# Mutating a nanobody against a HEAT repeat protein

The target is a HEAT repeat domain-containing protein from Paenibacillaceae.

Target sequence: MSDLKPVNAQIMKLGSPDAGEAMGALQILKNQGEQVIPALLEQLNSADDSIRTMIVVVLGEMGHKAAGSAEQVAALLLENNEQLRMASALTLTRMGMESISSLQKLLHADNRKACFWAAWAMSFLDPGQVDDSAIECLRQHREQPDSPIEAFAAEEALAKVLARKIQS

Starting nanobody, numbered sequentially along the chain: QVQLVESGGGLVQAGGTLKLSCAASGSLAFFDIMAWYRQAPGKQRELVASITSIGLTNYADSVKGRFTISKDNAENTLYLRMNSLKPEDTAVYYCKAENTWLKGGADYWGQGTQVTVSS

Co-folded model of the target and the binder:
Amino acid sequence: MSDLKPVNAQIMKLGSPDAGEAMGALQILKNQGEQVIPALLEQLNSADDSIRTMIVVVLGEMGHKAAGSAEQVAALLLENNEQLRMASALTLTRMGMESISSLQKLLHADNRKACFWAAWAMSFLDPGQVDDSAIECLRQHREQPDSPIEAFAAEEALAKVLARKIQS
Amino acid sequence: QVQLVESGGGLVQAGGTLKLSCAASGSLAFFDIMAWYRQAPGKQRELVASITSIGLTNYADSVKGRFTISKDNAENTLYLRMNSLKPEDTAVYYCKAENTWLKGGADYWGQGTQVTVSS
């Protein structure tokens, strides 16, 4: 294992006030692949939310190669940061089927935003597992969204889930 | 430095097709929203289509069903495929990208590409 000091320095650049530097760090870490995942997960626990969001984006760009991180990424849906929640939900869909068990735990969480984004992500992975209570969570966020993105996400997820129920 | 460069504009007859490209200087995953805007002579700049980091698209009513926004993360490029072009689509088309969650994040604009649709 090579020295992780250069990897940790790249991770911290994800939060740079210089947008070109932050964008460059994202590209470098994405291209380095699986070997940087342990360092990314370590920093996910201690960095500020801007860096944490960018770490999650890097994991999503790695896709199924980062699927071992699904439980840690799913836990972020419970946090009070909408950008972090959205990035985490997308990353979970890109990680694939290994995300399903972590998402299932959140479909019935008391945290309504976590429920919403978990249901959204599940609608891409296995819409048949979005049950009636999770469908109601999607409907509530369609009716009273916090943003236009949330409204569109709710509509898309409901379409997938309801189409699957008709076919079954 | 964050740069966006549009290409693919030109002169086309009504009913024709064009594909606009917007090349970014780095990964598109850096942006939480990317969009195409247009500005016709004497008019205000208007949203044409947008795509979010999670892949959700939105279209202006005037282009829905005719235009498709997409992105290619491997090529760091945003696209606008324009079918069934009308003279009313004549405008300068601008690529926009946003990063709203980083301390230094901002709105970024390209310089624009001219689309002219002849009747």

All structures and binding effects here are model predictions, and experiments might show something different.

## The CDR3 loop

The first candidate puts leucine in place of the binder's Ala106, which seems to help predicted binding. Alanine has no steady partner, whereas the longer leucine reaches the target's Ala19, probably burying more nonpolar surface. Elsewhere, the binder's Thr100 gains hydrogen bonds to the target's Gln83, while its Leu102 loses touch with Ser50. This candidate replaces the starting design as the incumbent, the best so far.

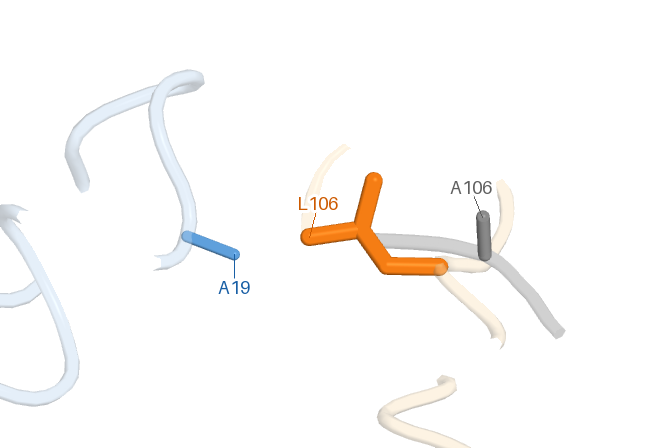
Leucine in place of Ala106 beside the target's Ala19, with the old side chain gray, the new one orange and target residues blue. Dashes in these pictures mark polar contacts in a single prediction; the text counts only contacts that most of the models share.

Isoleucine in place of Thr100 renders the binder far less potent in the prediction. Threonine hydrogen-bonds to the target's Gln83 through both backbone and side chain. Isoleucine is similarly branched but lacks the hydroxyl, which may explain why the model finds no reliable binding arrangement. Thr100 stays.

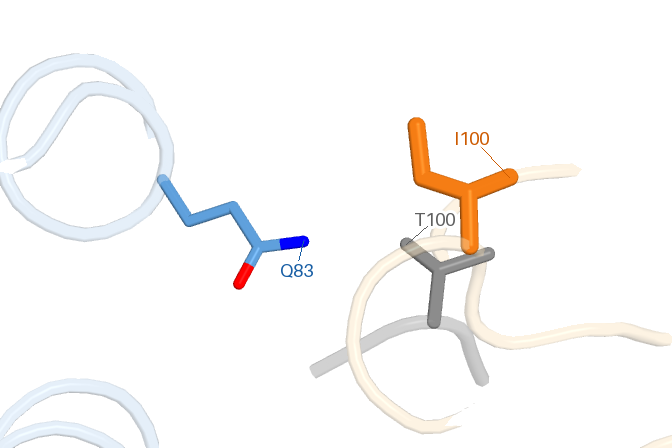
Isoleucine in place of Thr100, overlaid on the incumbent's pose, with the target's Gln83.

With alanine in place of Leu102, the complex is predicted to form much less readily. Leucine lies against the target's Gly15, where the absence of a side chain lets a neighbor approach the backbone. Alanine is plausibly too short to fill that space, and its binding position is uncertain. Leu102 is retained.

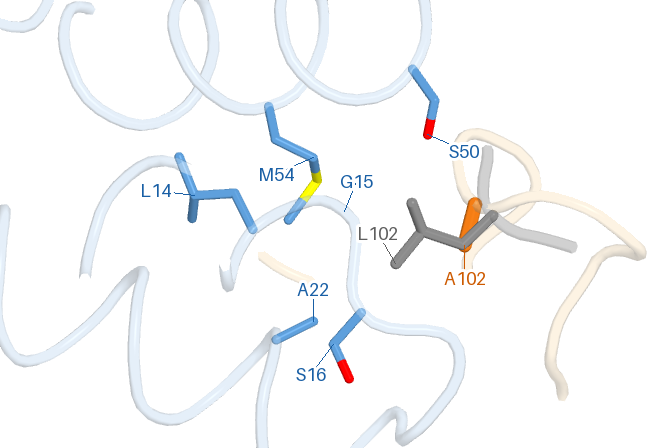
Alanine in place of Leu102, with target residues including Gly15, Ser50 and Met54.

## The CDR1 loop

Against the incumbent, tyrosine in place of Phe30 is predicted to make a far poorer binder. Phenylalanine nestles among the target's Ala19, Ala22, Met23, Leu26 and Met54, all nonpolar. The variant has no dependable pose, perhaps because its added hydroxyl is costly to bury there. The mutation is dropped.

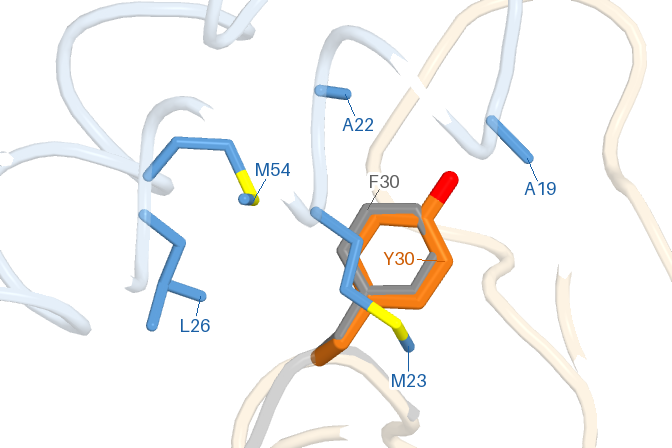
Tyrosine in place of Phe30, with the target's Ala19, Ala22, Met23, Leu26 and Met54.

The binder with histidine in place of Ser27 is expected to underperform the incumbent badly. Serine donates a hydrogen bond to the target's Glu61. Histidine can also donate, but its bulky ring probably cannot fit the same geometry, and no convincing complex emerges. Serine remains.

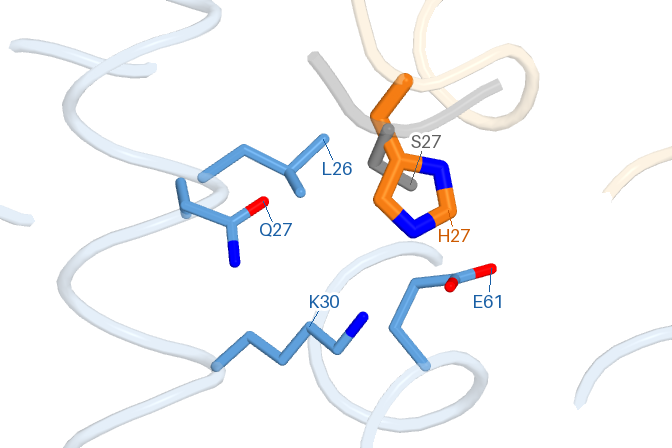
Histidine in place of Ser27, with the target's Leu26, Gln27, Lys30 and Glu61.

## Nonpolar contacts across the loops

Lysine in place of Leu56, together with asparagine in place of Tyr108, seems to hurt predicted binding severely. In CDR2, Leu56 meets the target's Ile149 and Phe152; in CDR3, Tyr108 covers the target's Ala19. Both replacements bring polar groups to greasy surfaces, so either could account for the lack of a reliable pose. Neither is kept.

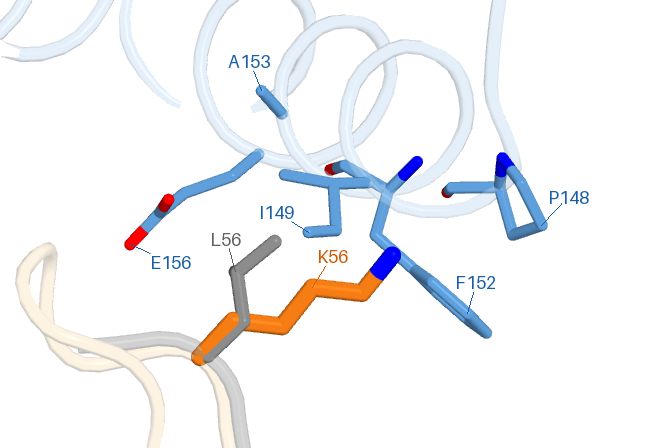
Lysine in place of Leu56, overlaid on the incumbent's pose, with target residues including Ile149, Phe152 and Glu156.

Tryptophan in place of Phe30 renders the modelled binder much less potent. The model cannot settle where this variant sits. Its double ring may overcrowd the space that phenylalanine fills between the target's Ala22, Met23 and Met54. Taken with tyrosine, this suggests a site with little tolerance for extra bulk or polarity. Phe30 stays.

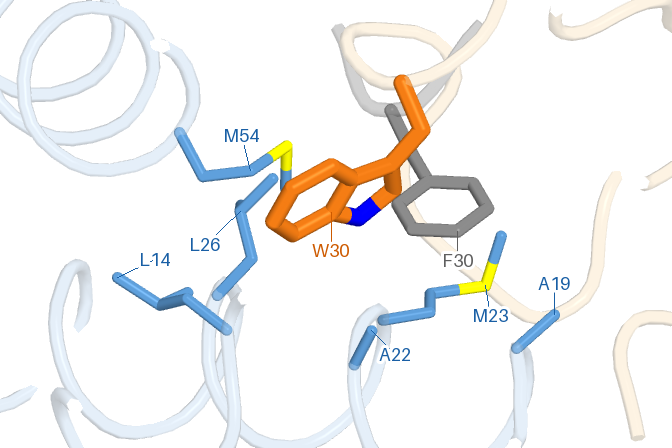
Tryptophan in place of Phe30, overlaid on the incumbent's pose, with target residues including Ala22, Met23, Leu26 and Met54.

Once methionine stands in place of Leu102, the complex is expected to form far less readily. Leucine's contact with the target's Gly15 gives way to an uncertain arrangement. Methionine is nonpolar and similar in volume, but unbranched and more flexible. Since alanine also fares badly, leucine's particular shape appears to matter, and it is kept.

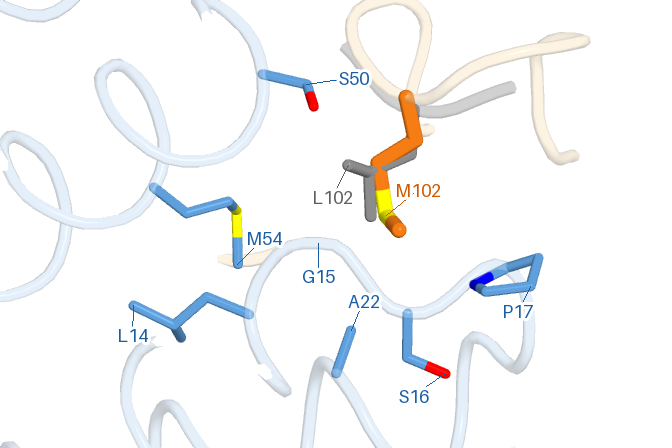
Methionine in place of Leu102, with target residues including Gly15, Ser50 and Met54.

Compared with the incumbent, tyrosine in place of Trp101 is predicted to give a better binder. Both CDR3 residues rest against the target's Thr53, Met54, Val57 and Gln83, and both hydrogen-bond to Ser50 through the backbone. The binder's Leu56 additionally reaches the target's Pro148. The smaller ring may let the nanobody seat better, though such similar contacts leave the cause unclear. This candidate becomes the incumbent.

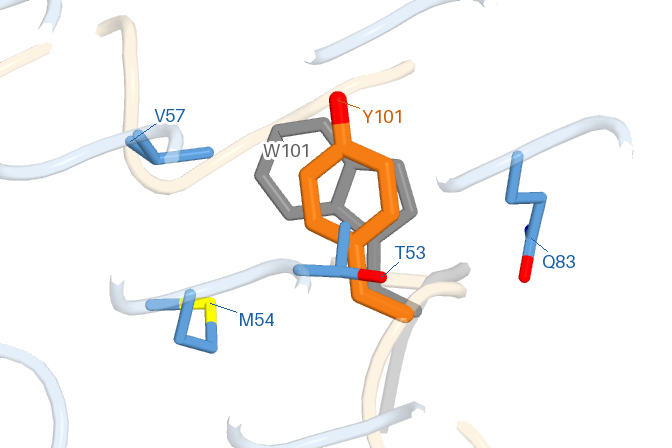
Tyrosine in place of Trp101, with the target's Thr53, Met54, Val57 and Gln83.

The binder with asparagine in place of Asp32 and tyrosine in place of Leu56 is predicted to outbind the incumbent. Residue 32, in CDR1, only grazes the target's Gln83 before and after, though it sheds a negative charge. Tyr56 keeps leucine's partners on the target, Pro148, Ile149 and Phe152, and an aromatic face could suit those proline and phenyl rings. The contacts cannot apportion the credit, and both mutations pass into the new incumbent.

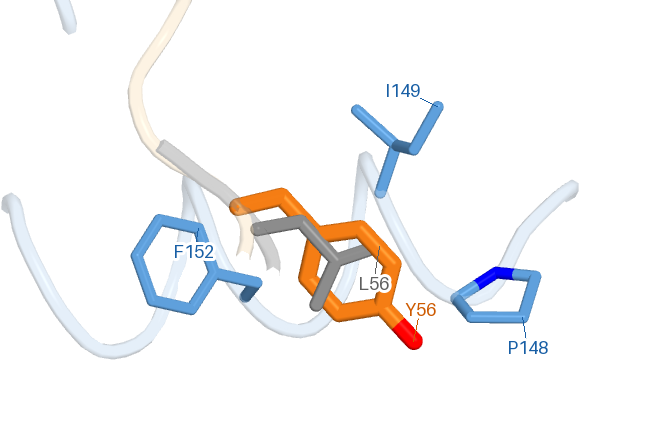
Tyrosine in place of Leu56, with the target's Pro148, Ile149 and Phe152.

## Around the target's Glu61, Met23 and Ala19

Serine in place of Ala29 seems to do next to nothing for predicted binding. This CDR1 alanine touches the target's Glu61; serine preserves that contact and adds hydrogen bonds to Glu61 and Arg94. Such bonds may merely replace those the groups already make with water, so forming them need not bring a net gain. The incumbent keeps Ala29.

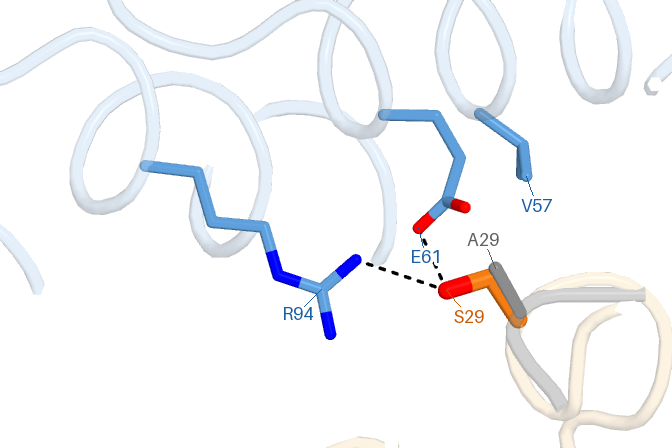
Serine in place of Ala29, with the target's Val57, Glu61 and Arg94.

Tyrosine in place of Phe30, combined with glycine in place of Ser53, renders the binder less potent in the prediction. Tyr30 occupies phenylalanine's site but misses the target's Leu26, while residue 53, in CDR2, still only brushes the target's Leu90. The binder's Tyr101 and Leu106 lose Met54 and Ala19 respectively, although its Leu102 regains Ser50. The decline agrees with the earlier tyrosine result, but glycine's flexibility could also contribute. Both mutations are discarded.

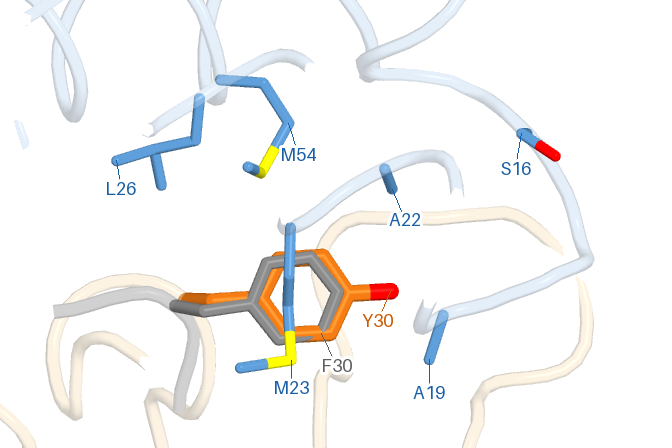
Tyrosine in place of Phe30, with target residues including Ala19, Met23, Leu26 and Met54.

With aspartate in place of Asn99, the modelled complex forms much less readily. This CDR3 asparagine has only marginal contact with the target's Met54, so contacts alone do not explain why the variant lacks a trustworthy pose. A charge near nonpolar surface may be costly, or the loop's shape may change. Asn99 stays.

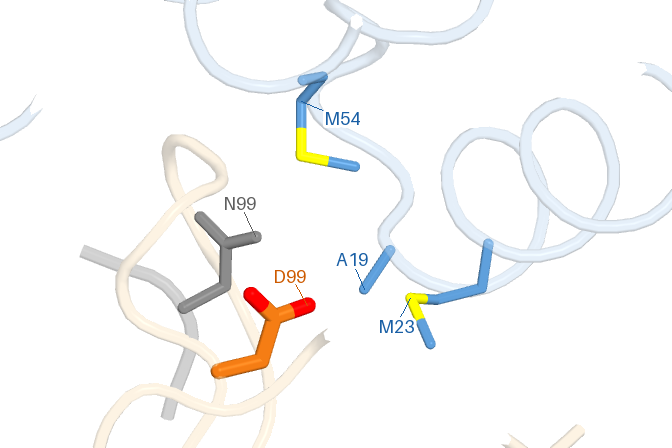
Aspartate in place of Asn99, with the target's Ala19, Met23 and Met54.

Relative to the incumbent, glutamate in place of Phe31 is predicted to leave a much poorer binder. The CDR1 phenylalanine leans on the target's Met23, a common pairing of aromatic ring and sulfur-bearing side chain. Glutamate substitutes a charge that favors water, which probably explains the absence of a settled complex. Phe31 is retained.

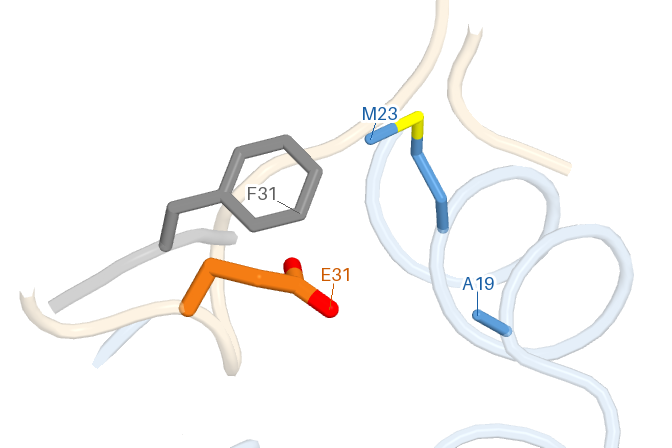
Glutamate in place of Phe31, overlaid on the incumbent's pose, with the target's Ala19 and Met23.

The binder with threonine in place of Ser53 and phenylalanine in place of Leu106 is expected to roughly match the incumbent. Threonine, like serine, scarcely reaches the target's Leu90. Phe106 keeps leucine's contact with the target's Ala19 and extends to Pro17, while the binder's Leu102 trades Gly15 for Ser50. These shifts may offset one another or simply matter little. Neither mutation is adopted.

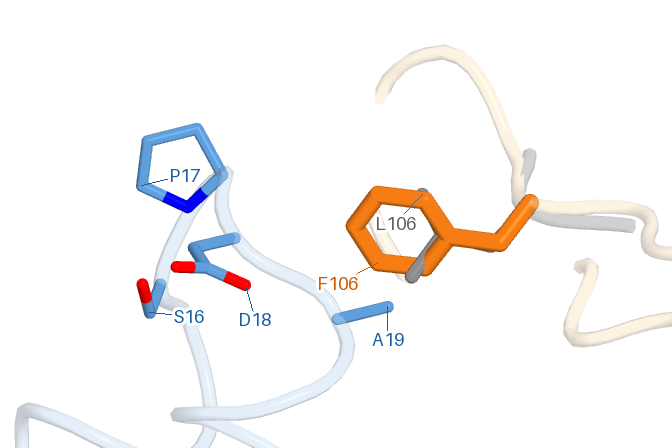
Phenylalanine in place of Leu106, with the target's Ser16, Pro17, Asp18 and Ala19.

## The whole interface

The best design overall carries Asn32, Tyr56, Tyr101 and Leu106. It is predicted to bind far better than the starting nanobody, with a well-defined modelled interface.

Final sequence: QVQLVESGGGLVQAGGTLKLSCAASGSLAFFNIMAWYRQAPGKQRELVASITSIGYTNYADSVKGRFTISKDNAENTLYLRMNSLKPEDTAVYYCKAENTYLKGGLDYWGQGTQVTVSS

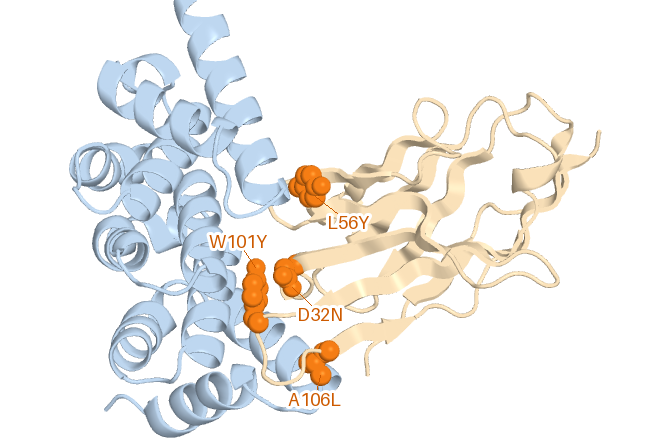
The final complex, with the target pale blue, the binder pale orange and side chains that differ from the start as orange spheres.

The predictions favor closely fitted nonpolar side chains over the target's surface around Ala19, Met23 and Met54: phenylalanine at binder positions 30 and 31, tyrosine at 101, leucine at 102, and a nonpolar residue larger than alanine at 106. The binder's Val2 and Tyr108 also cover Ala19, though neither is tested alone.

On the target's second hydrophobic patch, the binder's Tyr56 meets Pro148, Ile149 and Phe152, but its predicted benefit is inseparable from that of Asn32. The binder's Ile54, never mutated, lies against Trp117, Trp120 and Ile149.

For polar contacts, the predictions favor small hydroxyl-bearing residues, with the binder's Ser27 facing Glu61 and its Thr100 facing Gln83. They argue against enlarging residues 27 or 30, reshaping Leu102, removing the hydroxyl at 100, or placing a negative charge at 31 or 99.